# Tuning a minibinder against an AP2/ERF domain-containing protein

The target was an AP2/ERF domain-containing protein from Hyphomicrobiales.

Target sequence: MHDERRETTATGKWTQPGVPHKGWRCVDIEELEEQNHLCEMCEARLVRFVHVIEHDDYDDMLRVGCVCAGHMEEDLVGARRREAAYRNDRSRRSRWLQRRWRLSAAGNEYLNTNDGFNVVVYRKGAIWGARIEHRASGFARSSRLPYQTSDHAKLAAFEAMLGMKHSEPWKR

Starting binder: MLRLSSSSYGWLSDETQQLILEDLIERRRFDRDGRPPPLRGRRDARAYYSAIRAAVFRVLARLFPA

Predicted starting complex, target first:
């Protein structure tokens, strides 16, 4: 793996006066349809995952690859975990309907997830609804809109669950 | 078709992304064509990503209220 040993900090903005090398922080991550974005820091690598990072002493945000982001944030592991978490959320969505949904005595479908959520999908006449609870806190939300099938309710519940996971409203 | 292209929210359906874009247009954070303002410097970029995050959680809270 000879090419992975090359120093990513030897090209582009790494060599420009006035550009901070450390102390950056990530504000977002973006996945592009193709690996066609040139990292704005090293200006040498095409990336598909773009870490959007900022620094108090630099006027613009930069869109950079994972390795540059890791060096600029002084946290290589954190930058890689951020990409992995993004991929995991998407992967988890694709497998969500095929989980082993269990049936309650009342005929509701439910799951308990490893990250601490209880998810219930219930029939209400001709429509379906969902309820999500963060078990440790007791924080819970239920769907406002009707869903035509249990699968639609399950997918809506997934989005609500991840929204709660990422915003952690129970800590406010 | 209006769509949030790149975001930390790639796990959202197209339908939910459309609701978020509509929320951003209604609040005049994006223009009527669904385009954000130009990101001119660090402050504009911070405002852009903050506005998107706020819209995402606002829409999800509307779909799943207390």
């Amino acid at each position: 793996m000879h090419d992975e040993r090359r120093e990513t900090t030897a090209t582009g903005k790494w060599t420009q006066p006035g550009v901070p090398h450390k102390g950056w922080r990530c504000v977002d991550i973006e996945e592009l349809e193709e690996q066609n974005h040139l990292c704005e820091m090293c200006e040498a690598r095409l990336v598909r995952f773009v870490h959007v990072i900022e620094h108090d002493d630099y006027d613009d945000m930069l869109r950079v690859g994972c390795v540059c982001a890791g060096h600029m944030e002084e946290d290589l592991v954190g930058a890689r975990r951020r990409e992995a978490a993004y991929r995991n959320d998407r992967s988890r969505r694709s497998r969500w309907l095929q989980r082993r949904w269990r049936l309650s005595a009342a005929g509701n479908e439910y799951l308990n997830t490893n990250d601490g959520f209880n998810v219930v999908v219930y029939r209400k006449g001709a429509i379906w609804g969902a309820r999500i609870e963060h078990r440790a806190s007791g924080f819970a939300r239920s769907s406002r809109l009707p869903y035509q099938t249990s699968d639609h309710a399950k997918l809506a519940a997934f989005e609500a669950m991840l929204g709660m996971k990422h915003s952690e409203p129970w800590k406010r | 078709m209006l769509r949030l292209s790149s975001s930390s929210y790639g796990w959202l359906s197209d339908e939910t992304q459309q609701l978020i874009l509509e929320d951003l247009i209604e609040r005049r954070r994006f223009d009527r064509d669904g385009r954000p303002p130009p990101l001119r410097g660090r402050r504009d970029a911070r405002a852009y990503y903050s506005a998107i995050r706020a819209a995402v959680f606002r829409v999800l809270a509307r779909l799943f209220p207390a």

All structures and outcomes here were computed, not measured at the bench.

## 1. S7N, R42N and F64H

Binder Ser7 only grazed the target, Arg42 hydrogen-bonded to the backbone of target His55, Asp56 and Tyr58, and Phe64 sat in a target pocket around Ile132, Ala156 and Ala160.

Under these mutations, predicted binding was far worse, and the starting design remained the template. No reliable pose emerged, but losing arginine's hydrogen bonds or putting polar histidine in a greasy pocket could have hurt.

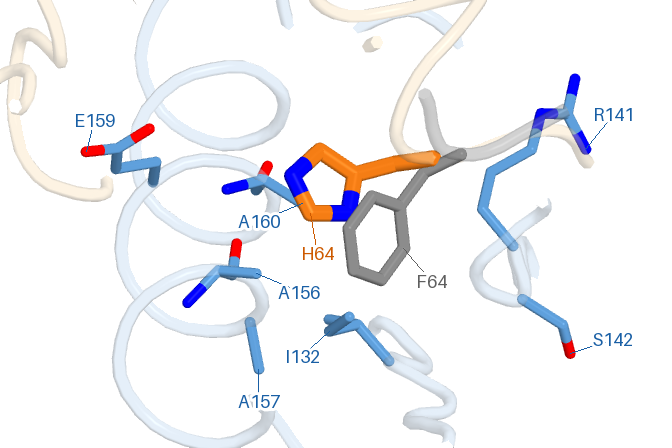
F64H, overlaid on the template's pose near target Ile132 and Ala160, with the old side chain gray, the new one orange and target residues blue. Only one of the repeated predictions is pictured each time, with dashes for its possible hydrogen bonds; the text follows the consensus of the predictions, so the two can differ.

## 2. F57Y and F64L

Phe57, on the binder's second helix, rested against target Ser167, while Phe64 occupied the pocket.

The predicted consequence was greatly weakened binding, with no dependable placement of the binder. Leucine may have underfilled the pocket, although tyrosine's added hydroxyl could also have contributed.

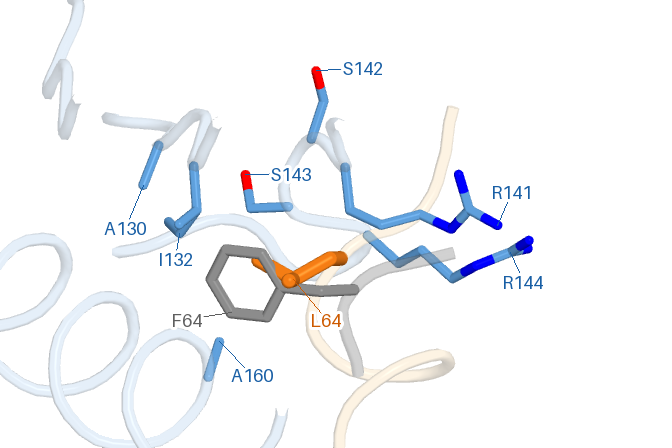
F64L beside target Ala130, Ile132 and Ala160.

## 3. S13H and R42Q

Binder Ser13 hydrogen-bonded to target Glu159 through both side chain and backbone. Arg42 gripped the target's His55 loop.

With these mutations, recognition was expected to deteriorate sharply. His13 lay against Glu159 with only the backbone bond left, and Gln42 bonded to target His55 but no longer to Asp56 or Tyr58. Either loss might explain the drop.

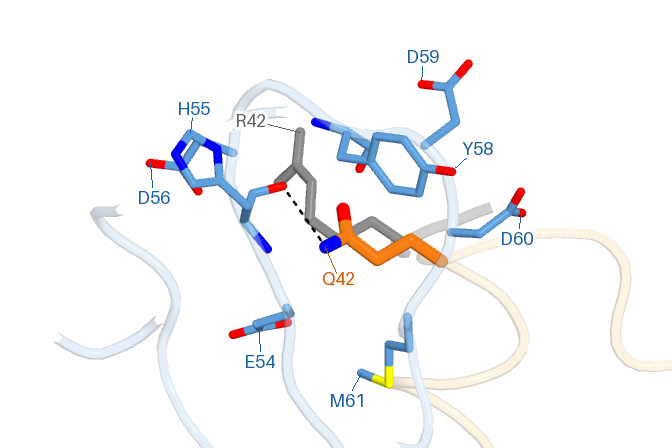
R42Q beside target His55, Asp56 and Tyr58.

## 4. S7N, R42M and F64W

In the template, Ser7 brushed target Glu30, Arg42 held the target loop, and Phe64 filled the pocket.

The predicted effect on binding was unfavorable. Trp64 kept the same pocket neighbors and Asn7 stayed peripheral. Met42 lay against target Glu54, Asp60 and Met61 without arginine's hydrogen bonds, a plausible cost, though tryptophan's bulk could not be ruled out.

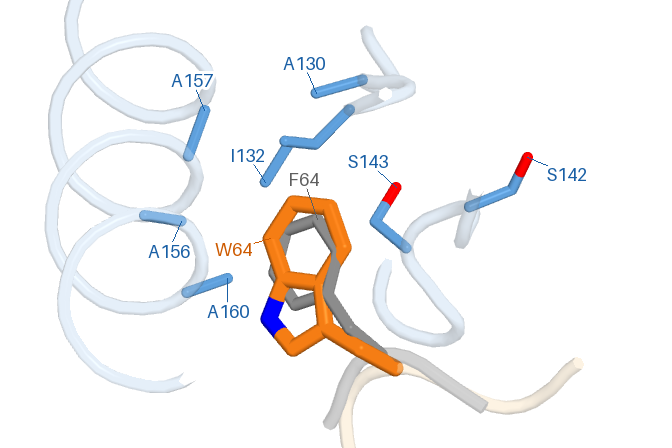
F64W among target Ile132, Ala156 and Ala160.

## 5. L60Q and A66I

Binder Leu60 leaned on target Glu159, and the terminal Ala66 on target Arg141.

Under this pair, modelled binding was essentially unaffected, and the template was kept. Gln60 barely reached Glu159, while Ile66 met target Phe139. These positions seemed tolerant, unless a gain masked a loss.

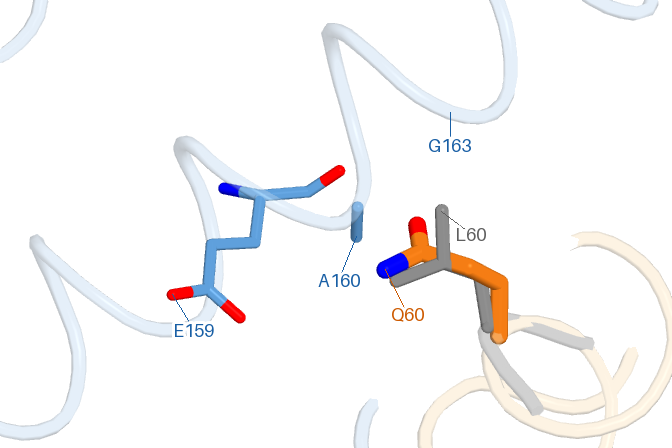
L60Q near target Glu159, Ala160 and Gly163.

## 6. L63M and P65K

Binder Leu63 and Pro65 paired their backbones with target Arg144 and Ser142, and touched Leu145 and Arg144, respectively.

The computed consequence was weakened binding. Both replacements kept those contacts, but binder Phe64 lost touch with target Ala157, as did Ala66 with target Arg141. More flexible residues may have loosened the tail.

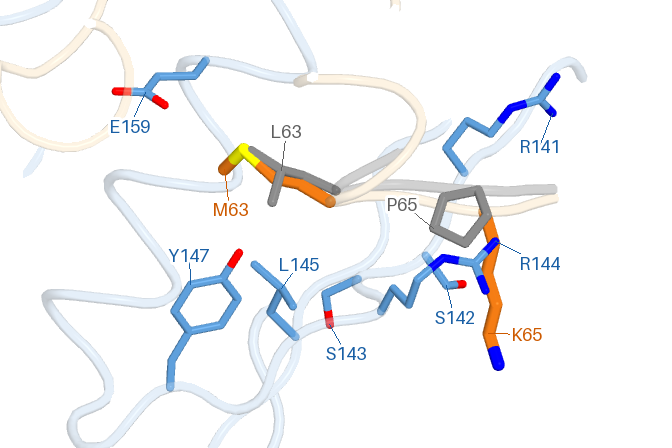
L63M and P65K alongside target Ser142, Arg144 and Leu145.

## 7. G10K and L12R

In the binder's opening loop, Gly10 skimmed target Tyr86 and Leu12 rested on target Glu159.

Recognition was predicted to deteriorate severely. Lys10 and Arg12 bonded to the backbones of target Glu31 and Glu159 without forming salt bridges, and target Asp28 traded binder Ser8 for Ser6 and Ser7. The long cationic side chains probably rearranged the loop.

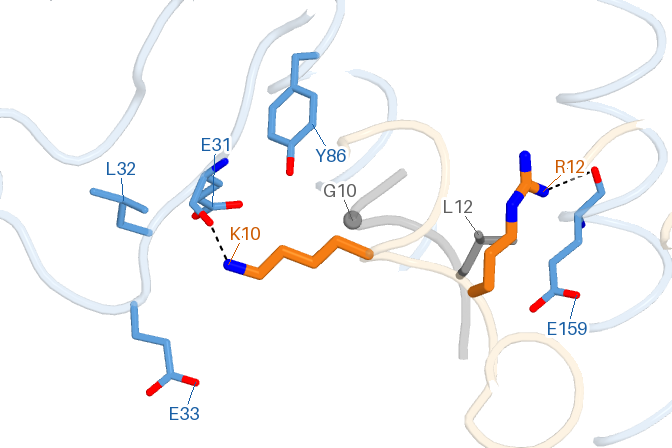
G10K and L12R near target Glu31, Tyr86 and Glu159.

## 8. S13A and L63I

The hydroxyl of binder Ser13 bonded to target Glu159, and Leu63 lay against target Leu145.

The modelled effect was unfavorable. Ile63 preserved leucine's contacts, whereas Ala13 kept only its backbone bond. The missing hydroxyl was a likely culprit, although a beta-branched residue in the helix could also have hurt.

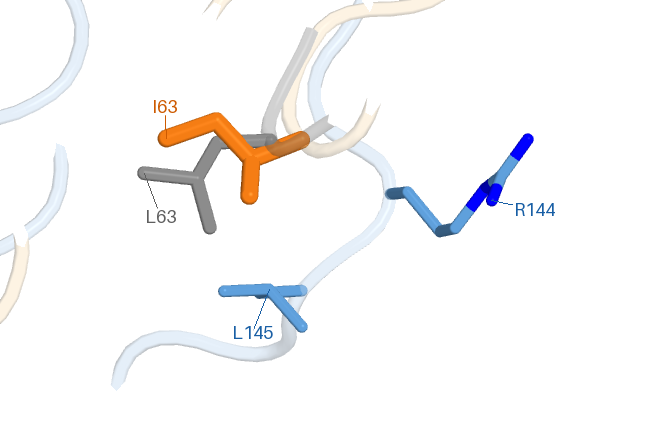
L63I beside target Arg144 and Leu145.

## 9. S8K, W11M and S13W

Binder Ser8 bonded to target Asp28 and Ile29, Trp11 nestled among target Asp89, Glu159, Leu162 and His166, and Ser13 held Glu159.

Under these mutations, predicted binding was much worse, and no trustworthy pose was found. Removing two hydroxyls and a broad ring together presumably left the loop poorly anchored.

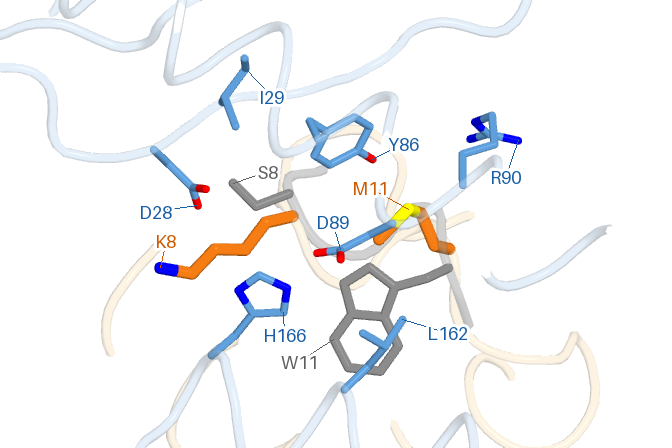
W11M and S8K near target Asp28, Leu162 and His166.

## 10. S8R and W11F

Binder Ser8 held the target strand at Asp28 and Ile29, while Trp11 supplemented its packing with a backbone bond to target Arg93.

The expected consequence was far weaker binding. Arg8 formed a salt bridge with Asp28 but lost the pairing with Ile29. Phe11 settled on target Tyr86 and Leu162 without the Arg93 bond. Charge matching apparently could not replace the original fit.

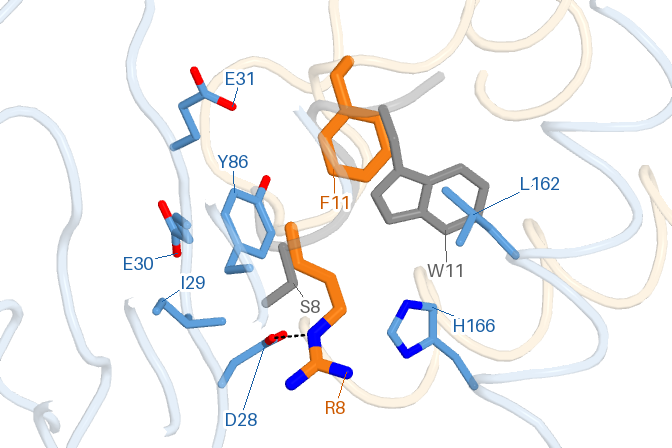
W11F and S8R near target Asp28, Tyr86 and Leu162.

## 11. L2P and S6E

Binder Leu2 had no lasting target contact, and Ser6 merely brushed target Glu30.

Recognition was predicted to improve, and this variant became the template. Pro2 rested on Glu30, and the Glu6 backbone bonded to target Glu31 and Tyr86. The backbones of binder Ser5 and Ser7 also reached target Arg90. These main-chain bonds suggested a better-seated loop more than a benefit from glutamate's charge.

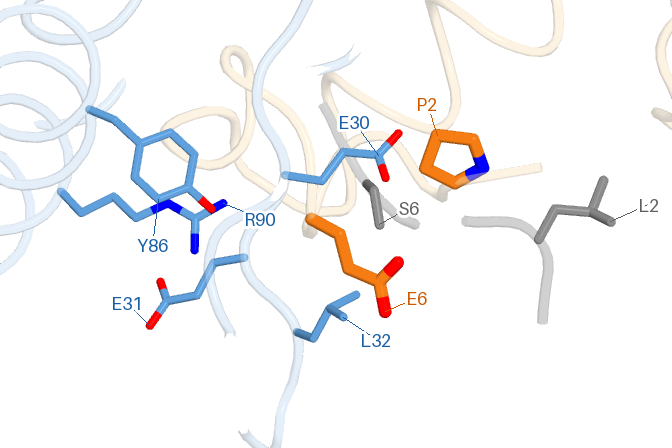
S6E and L2P near target Glu30, Glu31, Tyr86 and Arg90.

## 12. P2R, G41L and R46K

Binder Pro2 touched target Glu30, Gly41 grazed target Asp59, and Arg46 formed salt bridges with target Glu54 and Asp56.

The computed effect was unfavorable. Arg2 paired with Glu30 but sat close to target Arg63, Leu41 added little, and Lys46 lost both salt bridges. Repulsion and lysine's shorter reach were both plausible causes.

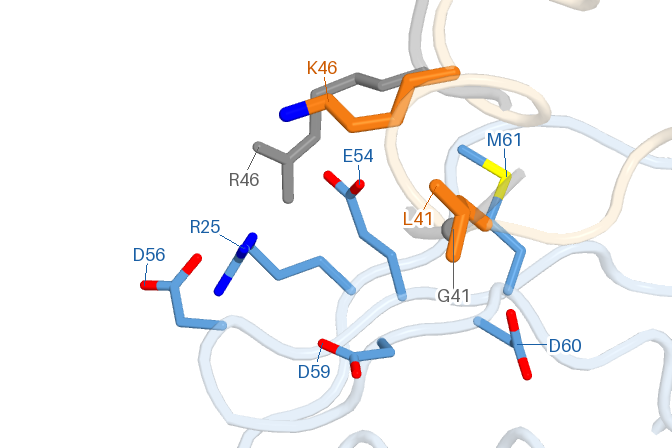
R46K and G41L near target Glu54, Asp56 and Asp59.

## 13. S7D, Y49R and F57L

The backbone of binder Ser7 bonded to target Arg90. Tyr49 covered target Val27, Asp28, Val52 and Met61, and Phe57 lay along target Gly163, His166 and Ser167.

Under this trio, modelled binding was far worse. Arg49 gained salt bridges to target Asp28 and Glu30 but left Val27 and Met61, Asp7 approached the like-charged Glu30, and Leu57 retained only Ser167. Lost packing and a loosened N-terminus probably outweighed the new ion pairs.

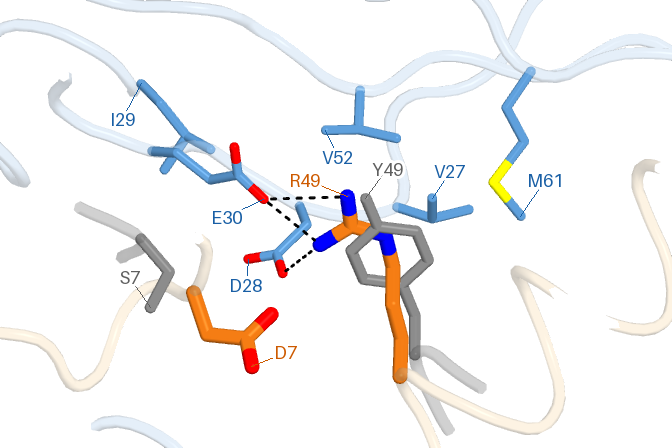
Y49R and S7D near target Val27, Asp28, Glu30 and Met61.

## 14. S8Y, Y49R and F57H

Binder Ser8 bonded to target Asp28 and Ile29, Tyr49 covered the target's Val27 patch, and Phe57 lined the target helix around His166.

The predicted consequence was greatly weakened binding. Tyr8 left the strand for His166, His57 hardly made contact, and Arg49 again exchanged nonpolar packing for salt bridges. That cast suspicion on Y49R, though it was never tested alone.

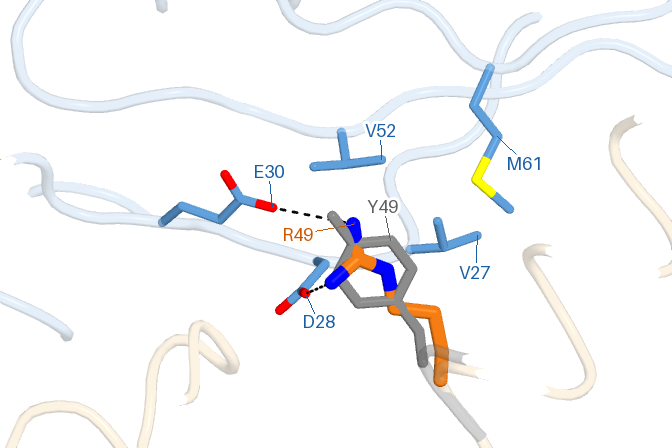
Y49R beside target Asp28, Glu30 and Val52.

## 15. I20V, R28G and S50D

Binder Ile20 in the first helix, Arg28 in the connecting loop and Ser50 in the second helix all lacked steady target contacts.

Recognition was expected to improve, making this variant the template. The replacements did not engage the target either, but binder Arg42 switched its salt bridge from target Asp59 to Glu54 and bonded to the His55 backbone. The benefit may have been indirect, as the contacts did not clearly explain it.

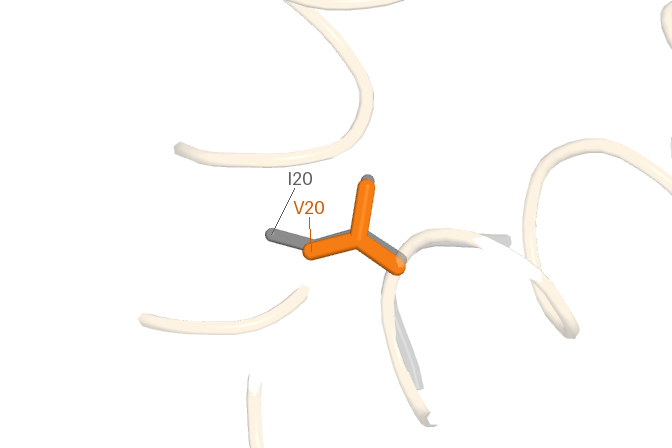
I20V, with no target residue close enough to draw.

## 16. E6Y, G41K and R42L

Binder Glu6 bonded to target Glu31 and Tyr86, Gly41 skimmed target Asp59 and Asp60, and Arg42 held target Glu54 and the adjoining loop.

The predicted effect was unfavorable, so the template stood. Tyr6 lost its backbone bonds, Lys41 found no salt bridge, and Leu42 kept only packing on Glu54 and a backbone bond to Asp59. Two anchoring sites had likely loosened at once.

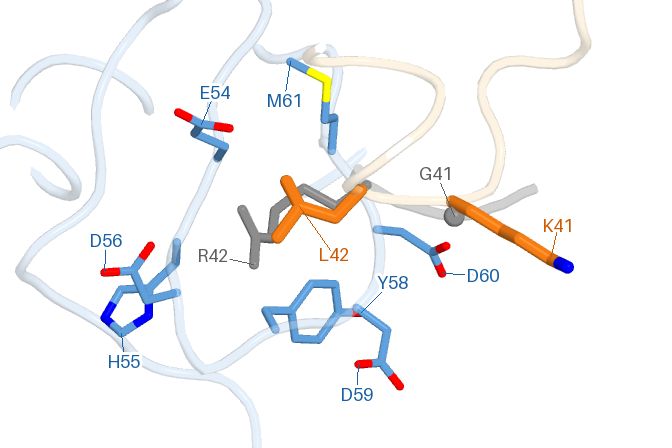
R42L and G41K near target Glu54, His55 and Asp59.

## What the predictions favored

The best design carried L2P, S6E, I20V, R28G and S50D. Its interface was confidently modelled, and its predicted binding was far better than the starting design's.

Final binder: MPRLSESSYGWLSDETQQLVLEDLIERGRFDRDGRPPPLRGRRDARAYYDAIRAAVFRVLARLFPA

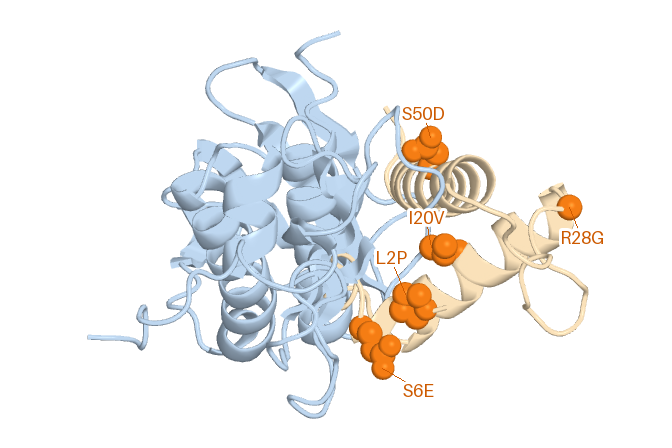
The final complex, with the target pale blue, the binder pale orange and the mutated side chains as orange spheres.

Because mutations always came in groups, preferences at single positions remained inferences. In the binder's opening loop, the predictions favored Pro2 together with Glu6, small hydroxyl side chains at 8 and 13 for target Asp28 and Glu159, and tryptophan's broad ring at 11. Farther along, they favored arginines at 42 and 46 facing the acidic stretch around target Glu54, aromatics at 49 and 57, and Phe64 in the nonpolar pocket, flanked by Leu63 and Pro65. Positions 60 and 66 looked more forgiving.

The changes to avoid were bulky residues at binder positions 8 and 13, long cationic ones at 10 and 12, loss of Arg42's hydrogen bonds, and salt bridges bought at the cost of aromatic packing or backbone pairing.